# Fitting a nanobody to an acidic helix of a Pedobacter RNA-binding protein

A glutamate stood at the centre of this site, its negative charge set among the leucines, isoleucine and other glutamates of a helix. The target was an RNA-binding protein from Pedobacter frigoris, possibly a single domain of it, and the binder was a 118-residue nanobody. All structures and binding effects described here were computed, not measured.

Target sequence: MVKLHVVGFPSHFGEIELLELFSLYVIVDDLYFVTDRNTGLKLGYAFVGLKDEIAADRAIANINGSMIGRNKLKVSLAITRSSK

Starting nanobody: QVQLVESGGGLVQAGGSLRLSCAASGSRFIPDIMGWYRQAPGKERELVAAILSSGRTTYYADSVKGRFTISRDNAKNTVYLQMNSLKPEDTAVYYCAAYLKENHIVYWGQGTQVTVSS

Co-folded model of the target and the binder:
Amino acid sequence: MVKLHVVGFPSHFGEIELLELFSLYVIVDDLYFVTDRNTGLKLGYAFVGLKDEIAADRAIANINGSMIGRNKLKVSLAITRSSK
Amino acid sequence: QVQLVESGGGLVQAGGSLRLSCAASGSRFIPDIMGWYRQAPGKERELVAAILSSGRTTYYADSVKGRFTISRDNAKNTVYLQMNSLKPEDTAVYYCAAYLKENHIVYWGQGTQVTVSS
């Protein structure tokens, strides 16, 4: 299981918008939006779970840096210890 | 302008079945993805199932796998949710949603109540 970190989508985007976007290139195994524990409000980023690194590389290559209107998507491997 | 109209909700006993329909009208566009959400009292709205314009299912919530089936008829611009083996915890307002990537807009229906009694 490989998780991608996804930011930069319009604030009103929900699951079906991201599913449509990613499902053009990969099979999405898991998807969730990060929320504030205290308020329940979405924090503007999501995680997308994919089968393997081949699927992850395909998704990043096709989706990272793409534009949704004026919004620019950032898609990268989810890293727990460092972010460069 | 797209309008979504849900139908097929109602009251049913546990173990029963319902079939929800959602017709998109007011546009010749075929939505790129359609889905069903539900919201139970006091809970957040959750995605139940989603299906691409190609007819490929992209999502089922774990709580409905094996019991619910999403399908669509692009000629009628309609999405369906077949709900079998219904449980009281399936009680919720069910909302149809349609996404058009061309304008990045999700259209929502007004919702249809599903109530499952024990």

Numbering runs sequentially along each chain, without an antibody scheme. That central glutamate was the target's E20, contacted by the nanobody's D32, I33, L52, Y99 and K101. Nearby, binder Y37 hydrogen-bonded to target E15 and, with binder L47, lay against target I16.

Every mutation below was in the nanobody. Each variant was built from and compared with the parent, the best design so far.

## Y59→H

Y59→H gave a much poorer predicted binder. In CDR2, the tyrosine had rested against target L19. With the smaller, more polar histidine, the nanobody adopted a different pose, in which H59 only grazed target E20. Losing the contact between ring and leucine may have loosened the original arrangement.

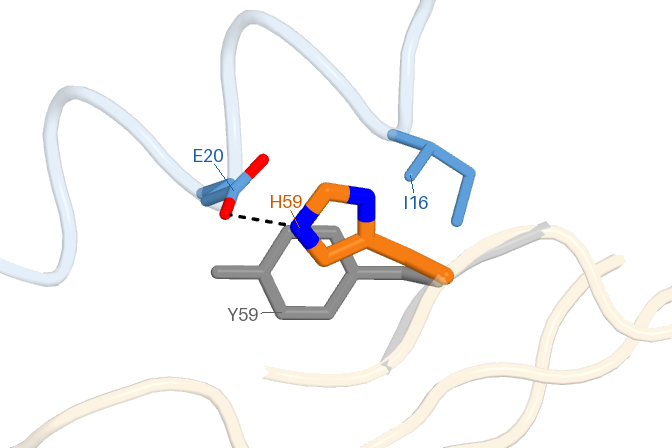
Y59→H near target I16 and E20, with the parent overlaid on the new pose, the old side chain gray, the new one orange and target residues blue. Only one of the repeated predictions is pictured each time, with dashes for its possible hydrogen bonds; the text counts only contacts that most of the models share.

## L52→N

The L52→N variant was predicted to bind far more weakly. This CDR2 leucine had lain against target E20 and S23, and no reliable pose emerged with asparagine. In this parent, a polar amide apparently could not replace the leucine's nonpolar surface.

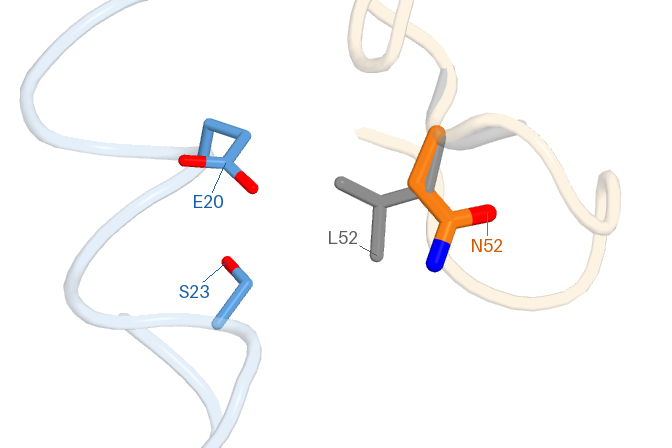
L52→N beside target E20 and S23, overlaid on the parent's pose.

## L52→Y

With L52→Y, the nanobody was expected to be a much weaker binder. Its placement was uncertain, but a rigid tyrosine ring may have been too bulky for the leucine's space beside target E20 and S23.

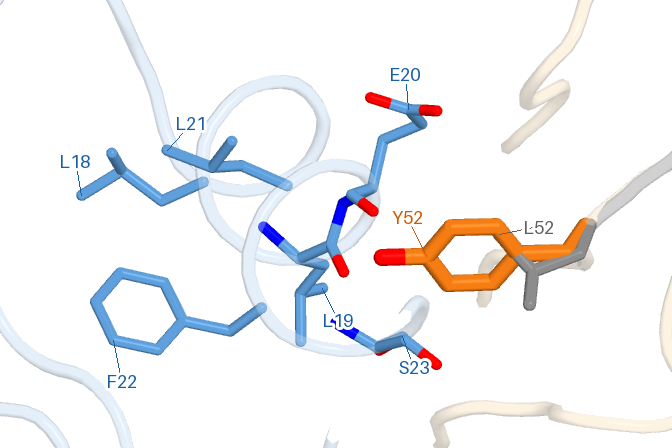
L52→Y along target L18 to S23, overlaid on the parent's pose.

## D32→N, R56→G and H104→L

Together, D32→N, R56→G and H104→L made a far poorer predicted binder, with no dependable pose. In CDR1, D32 had sat close to the like charge of target E20, so neutralizing it was chemically reasonable. However, glycine removed the CDR2 arginine that hydrogen-bonded to the backbone of target S23, and leucine replaced a CDR3 histidine touching target I68. Their separate effects could not be untangled.

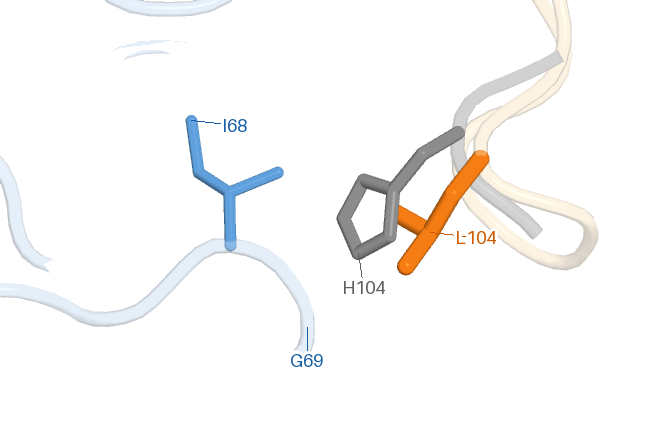
H104→L near target I68 and G69, overlaid on the parent's pose.

## K101→N

K101→N was predicted to bind much more weakly. The CDR3 lysine had run alongside target E20 and formed a salt bridge with it. Short, neutral asparagine cannot form that ion pair, which plausibly explains why no convincing complex was found.

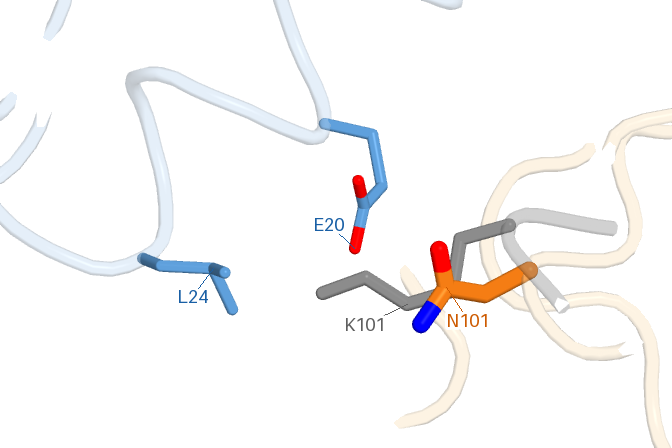
K101→N with target E20 and L24, overlaid on the parent's pose.

## A97→F

The variant carrying A97→F was expected to be a far weaker binder. At the base of CDR3, the alanine had just brushed target I16. Phenylalanine left the pose unresolved, perhaps because it crowded the helix or the nanobody's own side chains.

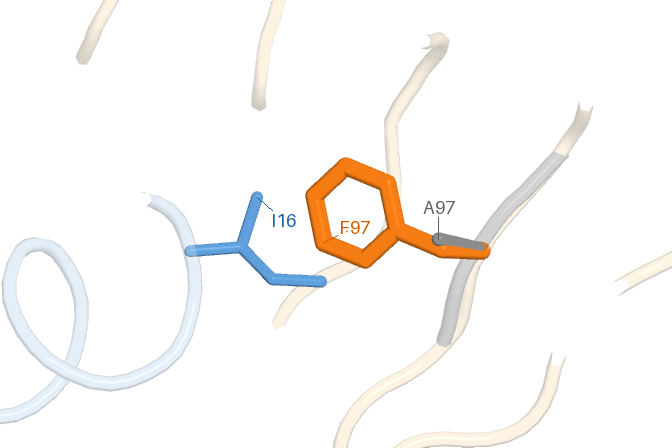
A97→F next to target I16, overlaid on the parent's pose.

## L52→V

L52→V produced a much poorer predicted binder, without a trustworthy pose. Valine is nonpolar too, but it is shorter and branches nearer the backbone, so it may not have reached target E20 and S23 as leucine had.

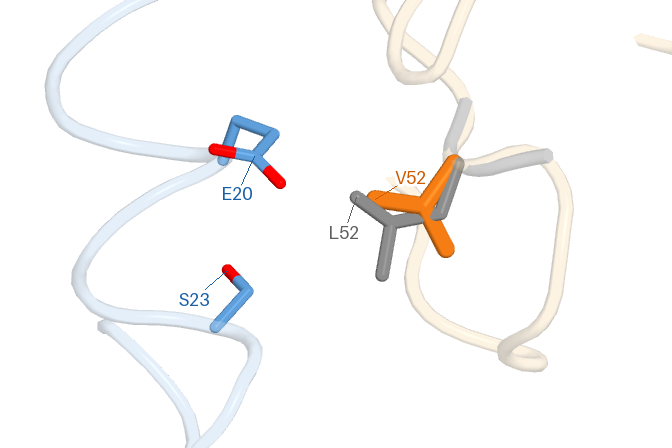
L52→V facing target E20 and S23, overlaid on the parent's pose.

## I33→T, Y59→H and Y99→G

The combination of I33→T, Y59→H and Y99→G was predicted to bind far more weakly and could not be placed reliably. In CDR1, I33 had covered target I16, L19 and E20, while Y99 in CDR3 had spanned I16, E17 and E20. Much nonpolar surface was probably lost, although Y59→H had already fared badly alone, so the other mutations could not be judged.

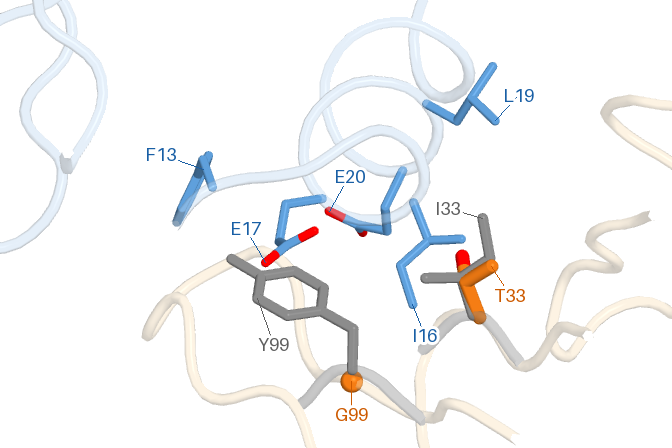
I33→T and Y99→G among target F13, I16, E17, L19 and E20, overlaid on the parent's pose.

## K101→Y

After K101→Y, the design was expected to be a much weaker binder, and its pose was uncertain. Tyrosine offers more surface than asparagine but likewise cannot form a salt bridge with target E20, suggesting that the charge mattered.

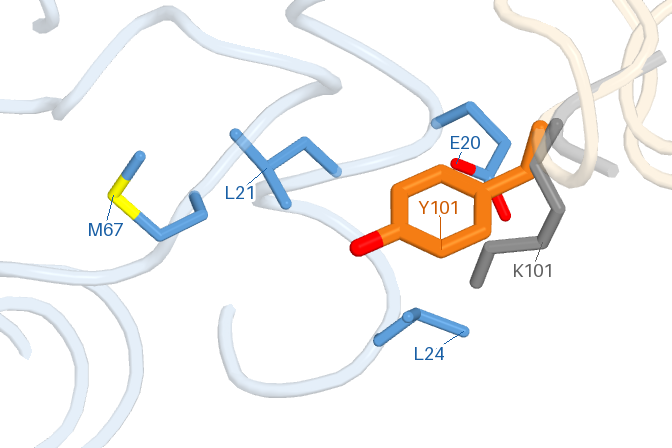
K101→Y near target E20, L21, L24 and M67, overlaid on the parent's pose.

## T58→R

T58→R yielded a far poorer predicted binder. The compact CDR2 threonine had touched target S23, and the arginine variant had no credible pose. Crowding was possible, but the contacts did not settle the cause. Adding positive charge near an acidic helix was evidently not enough.

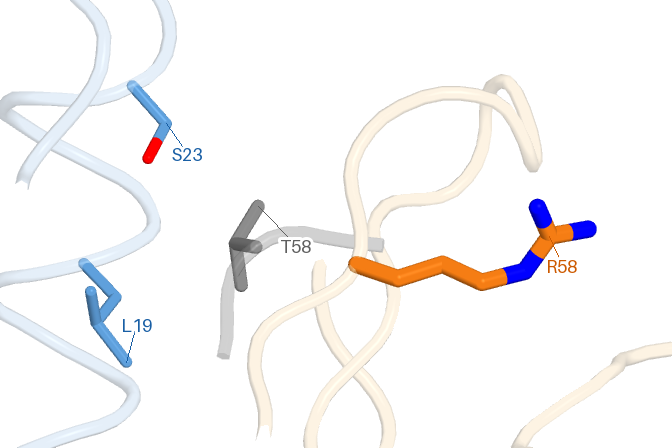
T58→R beside target L19 and S23, overlaid on the parent's pose.

## L52→F

The nanobody with L52→F was predicted to bind much more weakly and lacked a reliable pose. Phenylalanine fared like tyrosine despite having no hydroxyl, which suggested that the ring itself fitted poorly against target E20 and S23.

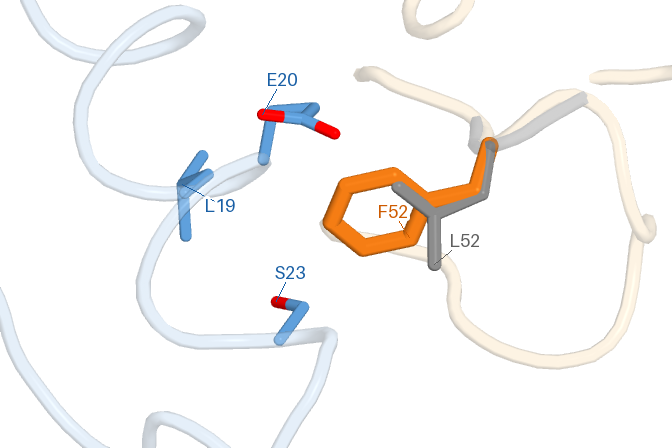
L52→F with target L19, E20 and S23, overlaid on the parent's pose.

## I33→L

I33→L was expected to make a far weaker binder. Leucine has the same size as isoleucine but branches differently, and it gave no settled complex. The space against target I16, L19 and E20 therefore seemed sensitive to shape.

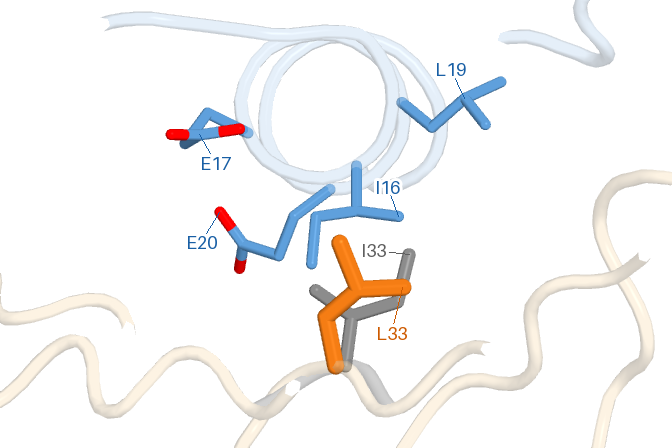
I33→L against target I16, E17, L19 and E20, overlaid on the parent's pose.

## K101→R

K101→R was predicted to bind more tightly. Arginine kept the lysine's packing and salt bridge with target E20 and also reached target L24. Its longer side chain and flat, charged tip probably let it cover more of the helix while still pairing with the glutamate. This variant became the parent.

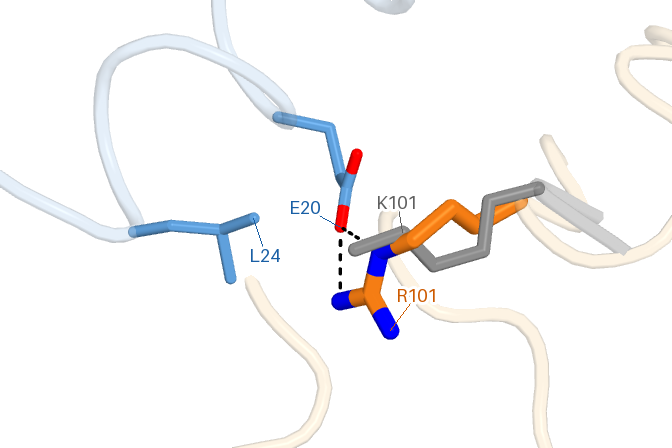
K101→R with target E20 and L24.

## Y59→L, R101→I and V106→I

Combining Y59→L, R101→I and V106→I gave a much poorer predicted binder with no dependable pose. The mutations removed the ring beside target L19, abolished the salt bridge to E20 and enlarged a CDR3 residue lying against I16 and E17. The lost charge was a likely contributor, given the other neutral replacements at 101, but it was not isolated here. The K101→R design remained the parent.

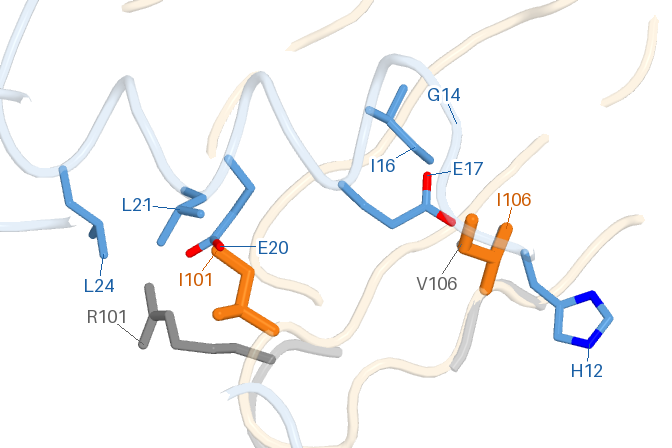
V106→I and R101→I near target I16, E17, E20 and L24, overlaid on the parent's pose.

## V106→T

The V106→T variant was expected to be a stronger binder. Valine had leaned on target I16 and E17. Threonine gave up the I16 contact but stayed against E17 and hydrogen-bonded to it, while the backbone of binder H104 gained a hydrogen bond to target H12. Threonine is shaped much like valine, and its hydroxyl probably suited the carboxylate better than a methyl group had. The mutation was carried forward alongside K101→R.

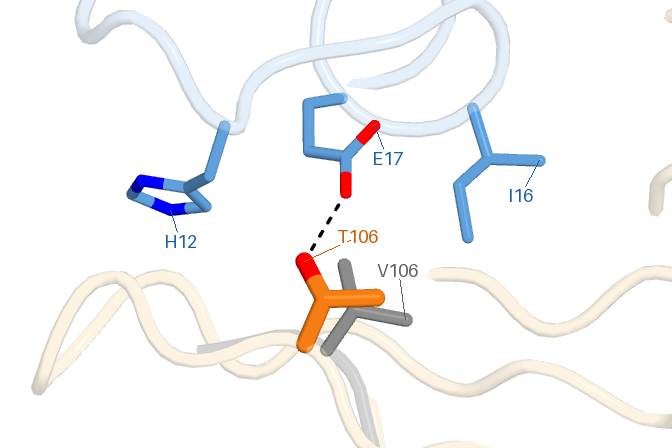
V106→T near target H12, I16 and E17.

## I33→A, L52→N and Y59→H

Introduced together, I33→A, L52→N and Y59→H made a better predicted binder, and all were kept. A33 lost the isoleucine's contact with target L19 but still touched I16 and E20, and its backbone now hydrogen-bonded to E20. N52 lay against target L19 and S23 instead of E20 and S23. H59 left L19 for target L31, resting against it and hydrogen-bonding to its backbone.

Elsewhere, the backbone of binder S53 gained a hydrogen bond to target E20, binder A50 met target I16, and binder E44 reached target L41. Binder Y37 and L47 lost contact with I16, and R56 lost its hydrogen bond to S23.

L52→N and Y59→H had each fared badly alone in the starting design. The small alanine may have let the helix settle differently, giving them new partners. However, I33→A was never tried alone and the parent had also changed, so no single mutation could take the credit.

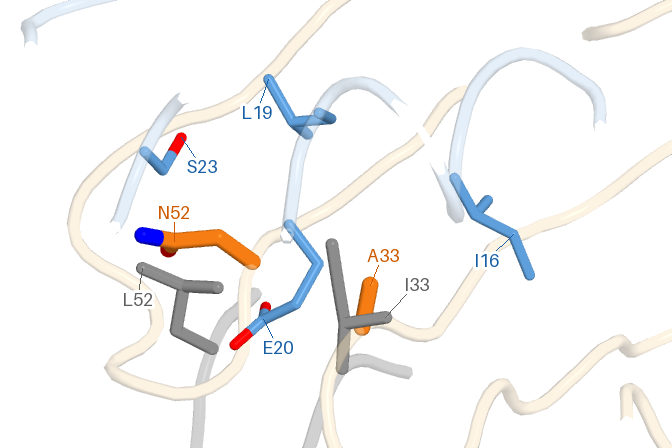
I33→A and L52→N with target I16, L19, E20 and S23.

## The resulting nanobody

The best design carried I33→A, L52→N, Y59→H, K101→R and V106→T. Its interface was modelled with confidence, and it was predicted to bind far more tightly than the starting nanobody.

Final sequence: QVQLVESGGGLVQAGGSLRLSCAASGSRFIPDAMGWYRQAPGKERELVAAINSSGRTTHYADSVKGRFTISRDNAKNTVYLQMNSLKPEDTAVYYCAAYLRENHITYWGQGTQVTVSS

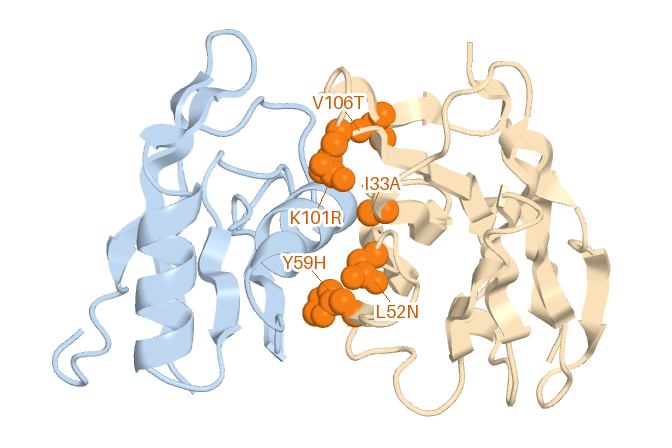
The whole final complex, with the target pale blue, the nanobody pale orange and side chains that differ from the start as orange spheres.

## What this target wants from a binder

The predictions favored surrounding target E20 with a positive side chain and hydrogen-bond donors. Arginine at binder position 101 supplied the salt bridge and also covered target L21 and L24, while A33 and S53 offered backbone hydrogen bonds. Target E17 suited a small hydroxyl-bearing residue at 106.

Binder Y99 provided a broad ring over target F13, I16, E17 and E20, and Y37 and H104 hydrogen-bonded to target E15 and H12, respectively. These stayed in the best design, though none was tested alone. So did D32, despite its like charge beside E20.

The predictions argued against neutral residues at 101, aromatic rings or valine at 52, leucine at 33, arginine at 58 and phenylalanine at 97, at least in the backgrounds tried. They favored A33, N52 and H59 as a set, so the value of a side chain on this face appeared to depend on its neighbors.